Substitutions in a nanobody directed at an actinomycete single-stranded DNA-binding protein

The target is a single-stranded DNA-binding protein from Actinomycetes: MSAPTNEGTTPSSQETVEAVNDVRLVGRLAAPAESRELPSGDTLVAFRVVVDRPPGQQQRQRVDALECVVWSGRVKRSVRTWREGDVVEVSGSIRRRFFRTAVGTGSRVEVEVRSGRVLRRARSG

The starting binder is a nanobody (VHH) of 115 residues: QLQLVESGGGLVQAGGSMRLSCAASRNIINYNMGWHRQAPGKQRELVAKIYGTVTDYADSVKGRFTISRDNTKNTVYLQMNSLKVEDTAVYYCAAADTHTGKDYWGQGTQVTVSS

Computed backbone of the complex, before any changes:
Amino acid sequence: MSAPTNEGTTPSSQETVEAVNDVRLVGRLAAPAESRELPSGDTLVAFRVVVDRPPGQQQRQRVDALECVVWSGRVKRSVRTWREGDVVEVSGSIRRRFFRTAVGTGSRVEVEVRSGRVLRRARSG
Amino acid sequence: QLQLVESGGGLVQAGGSMRLSCAASRNIINYNMGWHRQAPGKQRELVAKIYGTVTDYADSVKGRFTISRDNTKNTVYLQMNSLKVEDTAVYYCAAADTHTGKDYWGQGTQVTVSS
């Protein structure tokens, strides 16, 4: 009795990688977030978070200014209230965004923010 | 704002060579660069591009055209060898900002290849 082997025809979950793409940043808002209207009429909100490098890891660069984008309406409304210099926490995923140009396809790596909050307001002068 | 100015076009006999230059108004290290051309009655087409040190070409010019850049002079070149009458076109320099994807264009320079 020779039954057909199902091992070669039944994909198993052990061949599927459990993907993890979680980013958490705590840093200062570099400038007020900018709204950008897409051709579709949808709005994207973008900002940068400045994160200090630990003392022994500063070599030639003391900070990282990390690009963040927001697609969610709820998070957009929150981020629009943030002020330059606020200490913020953002969580999301790092994504490579592609865009077409006159000289071919370009790309940029950004943090796509899923959630965020102000930890400490910048002082008003 | 980036400004691009082409030069080096003109009249050349088939089989000849010509070098186009594209002078940029600022440092081009953060831009991907390329050359387009538009023949009369045809759509504009990308013929060469350079991303950092990596180059690519349209099949119609591969082996005959060479794109290069000199970042110290903020200049991109297109060396065109073994020119054919069908290479006759207005040649445009193009740049794309590697951060925003915004495109910038020169005004174009005419290349005419006579038989």
């Amino acid at each position: 009795m020779s039954a057909p082997t199902n091992e070669g025809t039944t994909p198993s979950s052990q061949e599927t990688v459990e993907a993890v793409n979680d980013v958490r940043l705590v840093g200062r808002l570099a400038a007020p977030a900018e709204s950008r209207e897409l051709p579709s009429g949808d709005t994207l909100v973008a900002f940068r978070v400045v994160v200090d490098r630990p003392p022994g890891q500063q070599q030639r660069q003391r900070v990282d200014a990390l690009e963040c984008v927001v697609w969610s309406g709820r998070v957009k409304r929150s981020v629009r209230t943030w002020r330059e210099g606020d200490v913020v926490e953002v969580s999301g995923s790092i994504r490579r965004r592609f865009f077409r140009t006159a000289v071919g396809t370009g790309s940029r790596v950004e943090v796509e923010v899923r959630s965020g909050r102000v930890l400490r307001r910048a002082r008003s002068g | 704002q980036l400004q691009l100015v082409e030069s080096g076009g003109g009249l050349v006999q088939a089989g000849g060579s010509m070098r186009l230059s594209c002078a940029a108004s600022r440092n081009i290290i953060n831009y991907n660069m390329g050359w387009h051309r538009q023949a009369p009655g045809k759509q504009r087409e990308l013929v060469a591009k350079i991303y950092g040190t990596v180059t690519d070409y349209a099949d119609s010019v591969k082996g005959r055209f060479t794109i290069s850049r000199d970042n110290t002079k903020n200049t991109v070149y297109l060396q065109m060898n073994s020119l054919k009458v069908e290479d006759t076109a207005v040649y445009y320099c193009a740049a794309a900002d590697t951060h925003t994807g915004k495109d910038y264009w020169g005004q174009g320079t005419q290349v005419t290849v006579s038989s």

The site centres on a target loop, Ala102 to Gly104, and the strands on either side of it. Target Ala102 lies against binder Trp105 and Asp103, and its backbone hydrogen-bonds to binder His36 and Asp103. Target Val103 sits among binder Leu46, Lys49 and Tyr51, the last of which also hydrogen-bonds to its backbone. Along the strands, binder Ala96 and Asp103 cover target Thr101, and binder His99 rests on target Arg108.

Residues are numbered sequentially along each chain, without an antibody numbering scheme. All the complexes here are computed models, and every outcome is a prediction drawn from them. Each trial modifies the running best, which at first is the starting design.

The first trial makes Asn32Gly in CDR1, and the modelled interaction gets weaker. The asparagine only grazes target Val103, yet without it the binder cannot be placed reliably. So slight a contact hardly explains the loss, though glycine may loosen the backbone of CDR1. The starting design is kept.

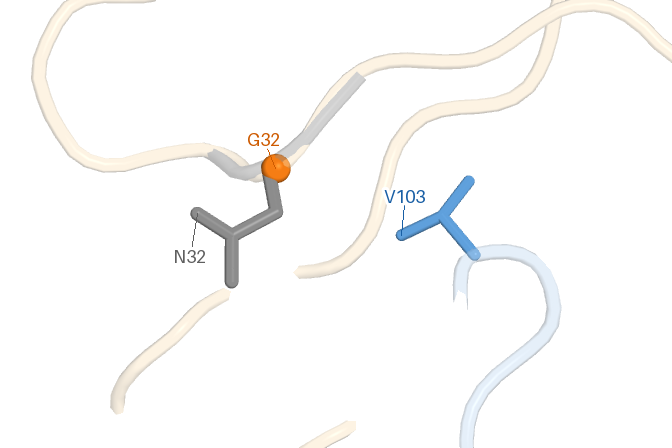
Asn32Gly is laid onto the earlier pose near target Val103, with the old side chain in gray, the new residue in orange and the target in blue. Dashes in these pictures mark polar contacts in a single prediction; the text goes by what most predictions agree on, which may be fewer bonds.

Trial 2 combines Asn32Tyr with Lys102Arg in CDR3, and the result is expected to be a stronger binder. The tyrosine lies against target Phe99, Val103 and Gly106, a largely nonpolar surface that suits a broad aromatic ring. Binder Arg102 just brushes target Pro39, where the lysine had no consistent contact, and binder Tyr51 gives up its packing and hydrogen bond with target Val103. The contacts point to Tyr32 as the source of the gain, but this trial alone cannot separate the substitutions. Both are carried forward.

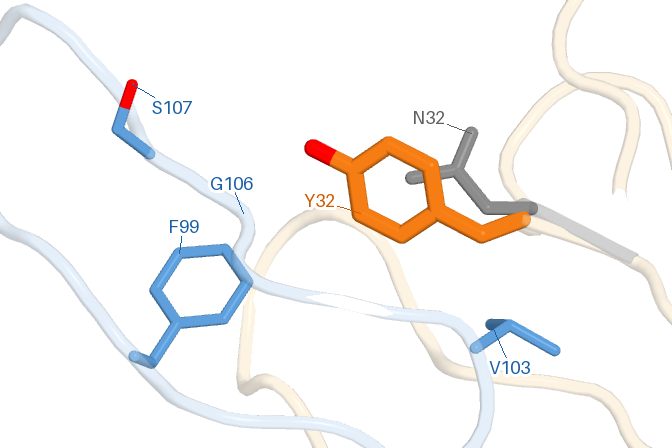
Asn32Tyr is shown with target Phe99, Val103, Gly106 and Ser107, the old binder laid onto the new pose.

With Asp97Leu and Asp103Leu together in CDR3, trial 3 makes the modelled interaction much weaker. Binder Asp97 was only skimming target Phe99, but Asp103 was packed against target Thr101 and Ala102 and hydrogen-bonded to the Ala102 backbone. A leucine side chain cannot make that bond, which is a plausible cause. The variant has no dependable pose, however, and either substitution could contribute. Neither is kept.

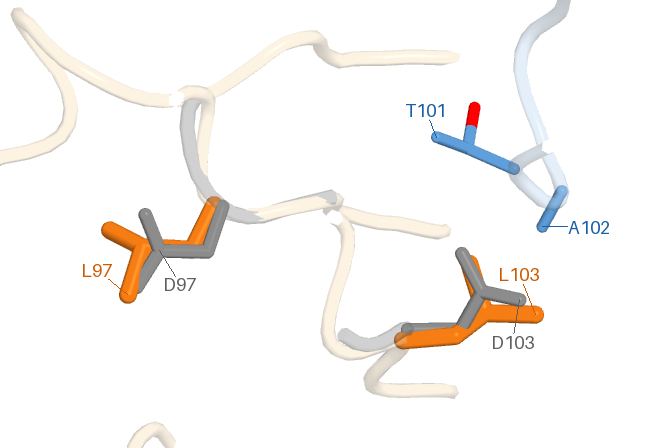
Asp97Leu and Asp103Leu are laid onto the earlier pose beside target Thr101 and Ala102.

Trial 4, Ala96Phe in CDR3, is expected to give a much weaker binder. The alanine methyl group sits directly against target Thr101, and with phenylalanine there the model finds no convincing arrangement. The likely reading is that a space fitting a methyl group cannot take a ring. Alanine stays.

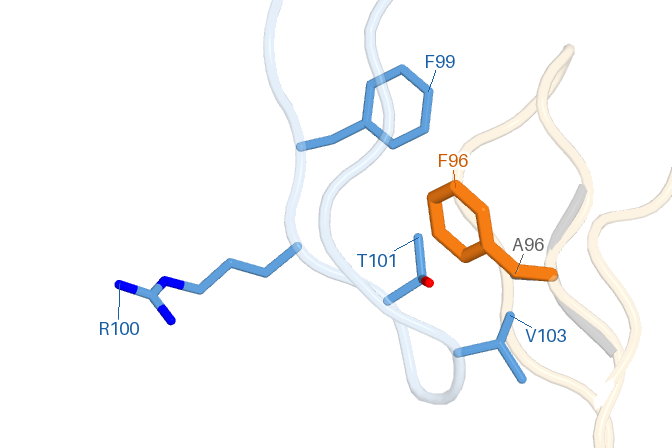
Ala96Phe is superimposed on the earlier pose with target Phe99, Arg100, Thr101 and Val103.

In trial 5 the substitution is Gly101His, also in CDR3, and the modelled interaction weakens sharply. The glycine lies just within reach of target Pro39, Phe99, Arg100 and Thr101, whereas the histidine variant has no reliable placement. Light contact with several neighbours can mean that the backbone passes close to the target, leaving little room for an imidazole. The running best is unchanged.

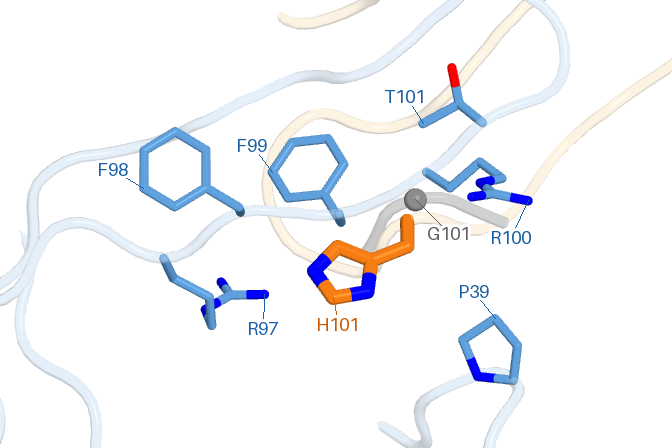
Gly101His is shown with target Pro39 and the stretch from Arg97 to Thr101.

Trial 6 makes Gly101Met, and a weaker binder is expected. The flexible methionine does find a place, against target Phe99, Ser107 and Arg108. Meanwhile binder His99 loses contacts it has in the running best: packing with target Arg36 and Arg108, and a hydrogen bond from its own backbone to target Arg97. The new side chain seems to be accommodated at the expense of the nearby loop, and it is dropped.

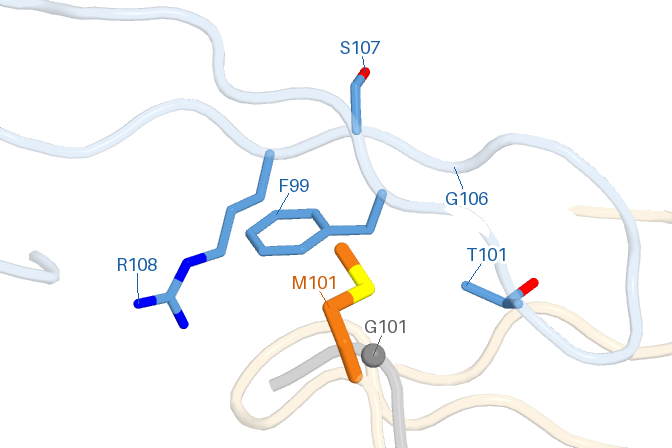
Gly101Met appears among target Phe99, Thr101, Ser107 and Arg108, with the old binder laid onto the new pose.

Back in CDR1, Tyr32Ile in trial 7 leaves the modelled interaction much weaker. Tyrosine was spanning target Phe99, Val103 and Gly106, and no well-defined complex emerges with isoleucine. Hydrophobicity alone appears insufficient here, perhaps because a short, beta-branched side chain lacks the reach and flat face of the ring. Tyrosine is retained.

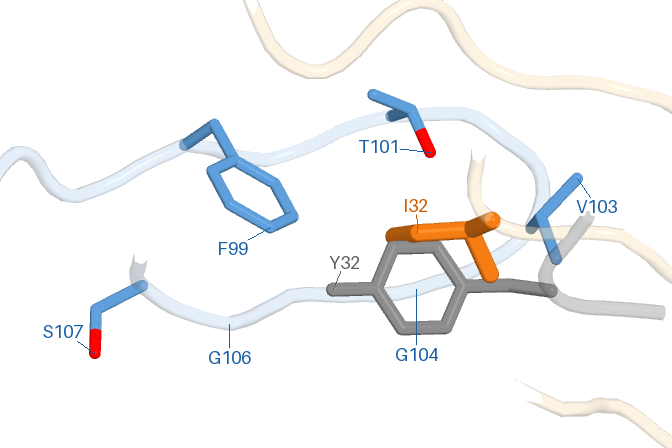
Tyr32Ile is shown facing target Phe99, Thr101, Val103 and Gly106.

Gly101Ala, in trial 8, is expected to make a weaker binder. The added methyl group packs against target Phe99, which glycine only approached. But binder His99 loses its backbone hydrogen bond to target Arg97, and binder Thr100 comes away from target Arg36 and Leu38. That so small an addition disturbs its neighbours suggests that the loop depends on a close approach or a backbone conformation that glycine allows. Glycine stays.

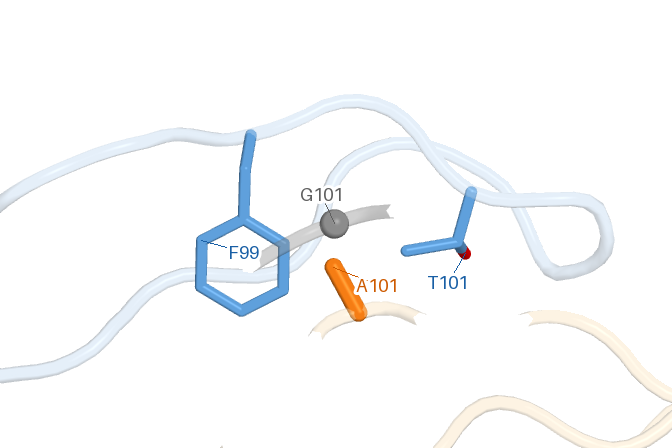
Gly101Ala is shown next to target Phe99 and Thr101.

Trial 9 makes Gly101Val, and the modelled interaction gets far weaker. The light contacts of glycine give way to a complex too uncertain to interpret. Valine branches right beside the backbone, so it would plausibly aggravate any crowding or strain caused by alanine. It is not kept.

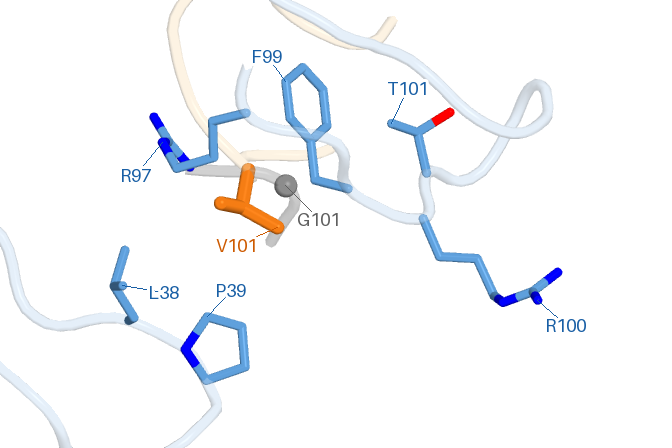
Gly101Val is shown with target Leu38, Pro39, Arg97 and Phe99 to Thr101.

The Gly101Asn variant of trial 10 is expected to be a weaker binder. Asparagine settles against target Phe99, and the surrounding contacts rearrange. Binder Asp97 gains a salt bridge to target Arg36, binder Thr98 meets target Phe99, and binder His99 reaches target Leu44. In exchange, His99 leaves target Arg36 and binder Tyr32 leaves target Gly106. The contacts alone do not show why this trade is unfavorable, but small, large, polar and nonpolar replacements have all fallen short of glycine, which remains in place.

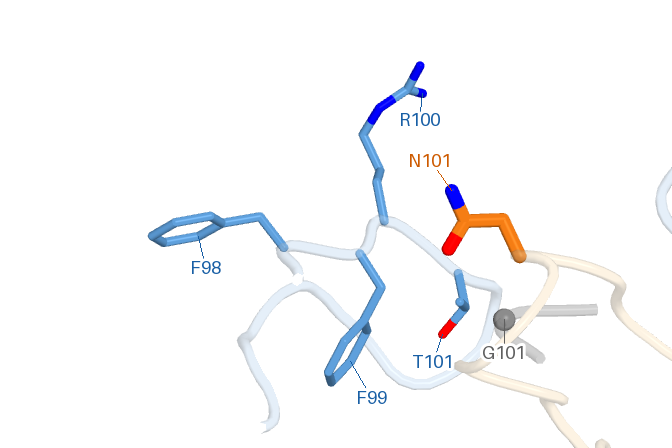
Gly101Asn is shown alongside target Phe98, Phe99, Arg100 and Thr101.

Trial 11 makes His99Phe in CDR3, and the modelled interaction gets stronger. Histidine was lying against target Arg36 and Arg108, with a hydrogen bond to the latter. Phenylalanine gives up that bond but keeps the packing on both arginines and the backbone hydrogen bond to target Arg97, and it adds target Leu44, Ala46 and Val69. These strand residues form a hydrophobic patch, and covering it with a nonpolar ring probably outweighs the lost polar contact. This becomes the running best.

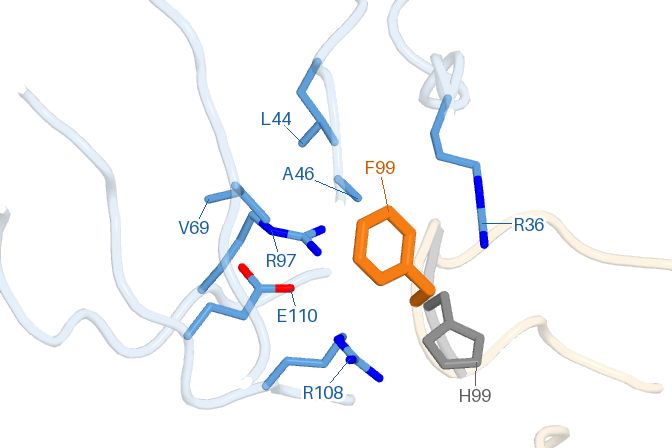
His99Phe is shown among target Arg36, Leu44, Ala46, Val69, Arg97 and Arg108.

Pairing Tyr32Phe with Asp97Thr in trial 12 yields what is expected to be a much weaker binder. There is no trustworthy pose to compare with the old contacts, those of binder Tyr32 with target Phe99, Val103 and Gly106 and the faint one of binder Asp97 with target Phe99. The tyrosine hydroxyl may matter, or the aspartate may help shape CDR3, but the effects cannot be told apart. Both substitutions are discarded.

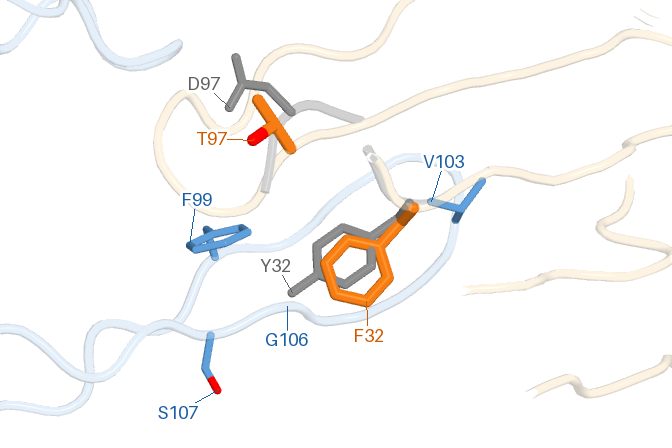
Tyr32Phe and Asp97Thr are laid onto the earlier pose with target Phe99, Val103, Gly106 and Ser107.

In trial 13, Thr98Asp in CDR3 strengthens the modelled interaction. Threonine made only glancing contact with target Phe99 and Arg108. Aspartate forms a salt bridge with that arginine and also hydrogen-bonds to it through its own backbone. A negative charge suits this spot, and it may help hold the same arginine against which binder Phe99 packs. Asp98 joins the running best.

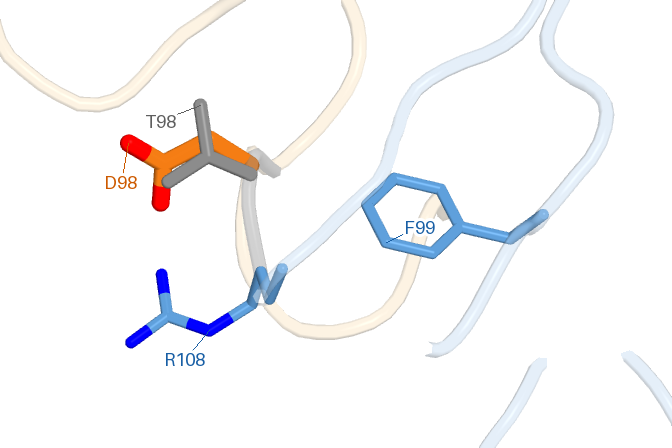
Thr98Asp is shown with target Phe99 and Arg108.

Trial 14 makes Thr100Asn in CDR3, and the design is expected to be a weaker binder. Like threonine, asparagine rests against target Leu38, and it adds a hydrogen bond to the backbone of target Glu37. The contacts therefore do not explain the result. Possibly the new bond fails to repay the cost of stripping water from the amide. Threonine is kept.

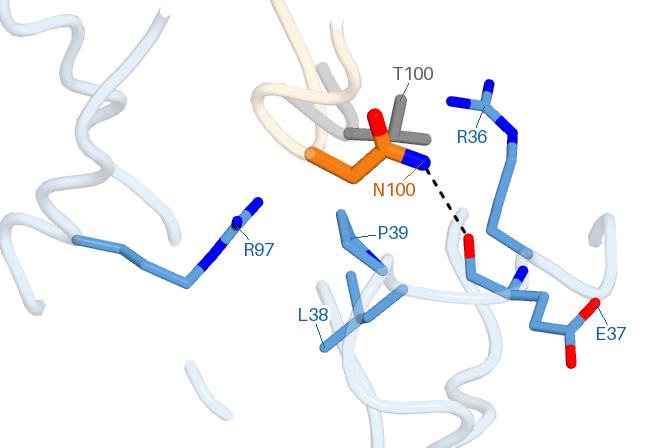
Thr100Asn is shown beside target Arg36, Glu37, Leu38, Pro39 and Arg97.

At the base of CDR3, trial 15 introduces Ala94Tyr, and the modelled interaction becomes weaker. Alanine scarcely reached target Ala102 and Val103. Tyrosine packs against both and against target Thr101, and hydrogen-bonds to the Ala102 backbone. Binder His36 and Lys49 also gain contacts with this loop. However, binder Asp103 loses its packing on target Thr101 and Ala102 and its hydrogen bond. The tyrosine seems to displace a partner that served the loop better, and it is not carried forward.

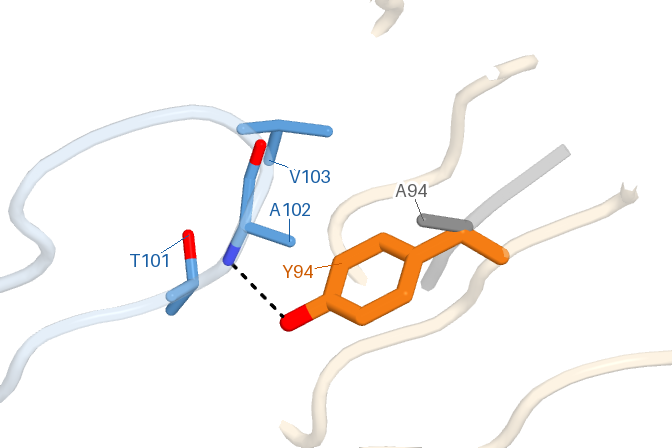
Ala94Tyr is shown with target Thr101, Ala102 and Val103.

Tyr32Leu, in trial 16, is expected to give a far weaker binder. Leucine still reaches target Phe99 and Val103, but it trades target Gly106 for Gly104 and Thr105, and the binder shifts. Hydrogen bonds appear from binder Asn30 to target Arg108 and from binder Lys49 to target Thr105. Those from binder His36 to target Ala102 and from the binder Asp98 backbone to target Arg108 disappear, as does the packing of binder Leu46 on target Val103. Taken with the isoleucine result, this suggests that tyrosine helps set the position of the whole binder. It stays.

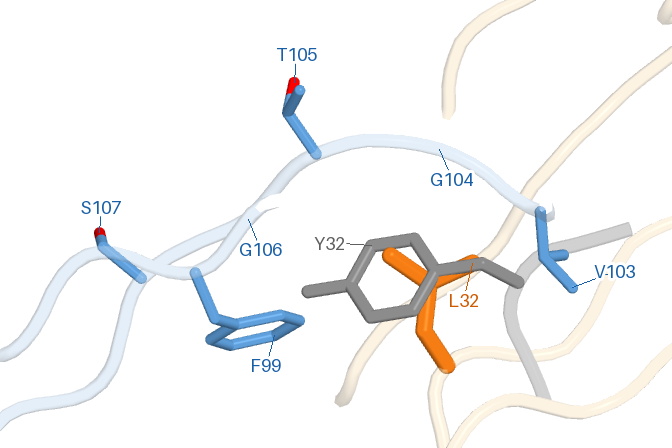
Tyr32Leu is shown with target Phe99 and the stretch from Val103 to Ser107.

Trial 17 combines Tyr32Asp and Asp98Val, and the modelled interaction gets much weaker. The variant cannot be positioned with confidence, but both changes look poorly matched to the old contacts. One puts a charge where the ring covered target Phe99, Val103 and Gly106, and the other removes the charge that paired with target Arg108. Their shares of the loss are unknown, and neither is kept.

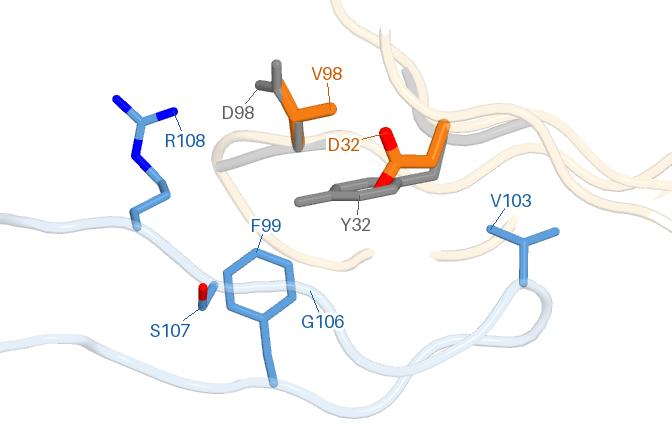
Tyr32Asp and Asp98Val are laid onto the earlier pose near target Phe99, Val103, Gly106 and Arg108.

Trial 18 makes the reversion Arg102Lys, and the modelled interaction is essentially unchanged. Arginine was brushing target Glu37, Leu38 and Pro39, while lysine brushes only Pro39. Either basic residue seems adequate at this edge of the interface, which supports Asn32Tyr as the useful half of trial 2. The running best keeps its arginine.

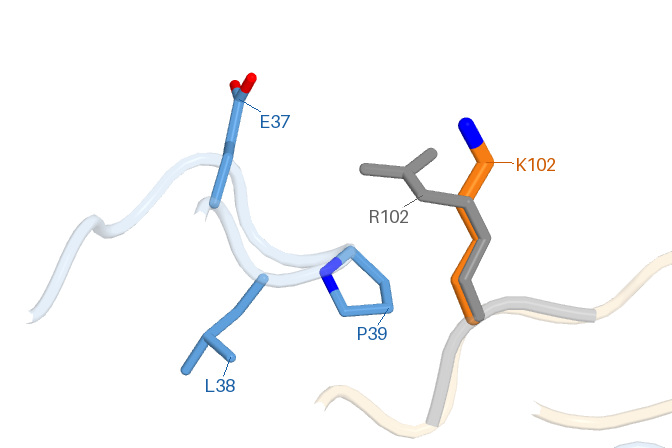
Arg102Lys is shown near target Glu37, Leu38 and Pro39.

With Ala96Trp in trial 19, a much weaker binder is expected. The close fit of alanine against target Thr101 is replaced by no credible pose. As with phenylalanine, the ring is probably too large for the space, and alanine is retained.

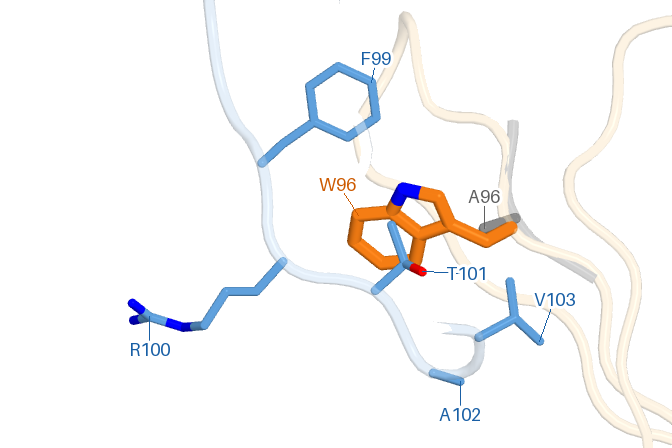
Ala96Trp is laid onto the earlier pose against target residues Phe99 to Val103.

The best design overall is the one from trial 13, carrying Asn32Tyr, Thr98Asp, His99Phe and Lys102Arg. Its interface is modelled with confidence, and it is expected to be a much stronger binder than the starting nanobody.

Its sequence is: QLQLVESGGGLVQAGGSMRLSCAASRNIINYYMGWHRQAPGKQRELVAKIYGTVTDYADSVKGRFTISRDNTKNTVYLQMNSLKVEDTAVYYCAAADDFTGRDYWGQGTQVTVSS

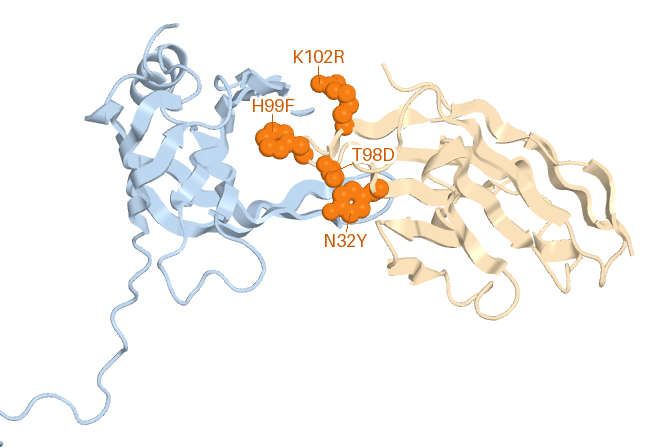
The whole final complex is shown with the target in pale blue, the binder in pale orange and the side chains that differ from the start as orange spheres.

The predictions favor a binder that holds both the target's Ala102 to Gly104 loop and the nearby strands. At the loop, binder His36 and Asp103 supply polar side chains that hydrogen-bond to the backbone of target Ala102, while binder Trp105, Leu46 and Lys49 pack around target Ala102 and Val103. Tyrosine is preferred at binder position 32, where it spans target Phe99, Val103 and Gly106. On the strands, the models favor an acidic residue at binder position 98 to pair with target Arg108, and a nonpolar aromatic ring at 99 to cover target Leu44, Ala46 and Val69. Threonine does better than asparagine at binder position 100, against target Leu38, and binder position 102 takes lysine or arginine about equally well.

The predictions also favor keeping the binder's small CDR3 residues small, with alanine at 94 and 96 and glycine at 101. They argue against large rings at 94 or 96, any of the tested side chains at 101, and leucine or isoleucine in place of Tyr32. Removing the aspartates at 97, 98 or 103 also looks risky, although each was replaced only alongside another substitution. Above all, a new contact needs to be weighed against what its neighbours lose, since several substitutions here touch more of the target and still weaken the modelled interaction.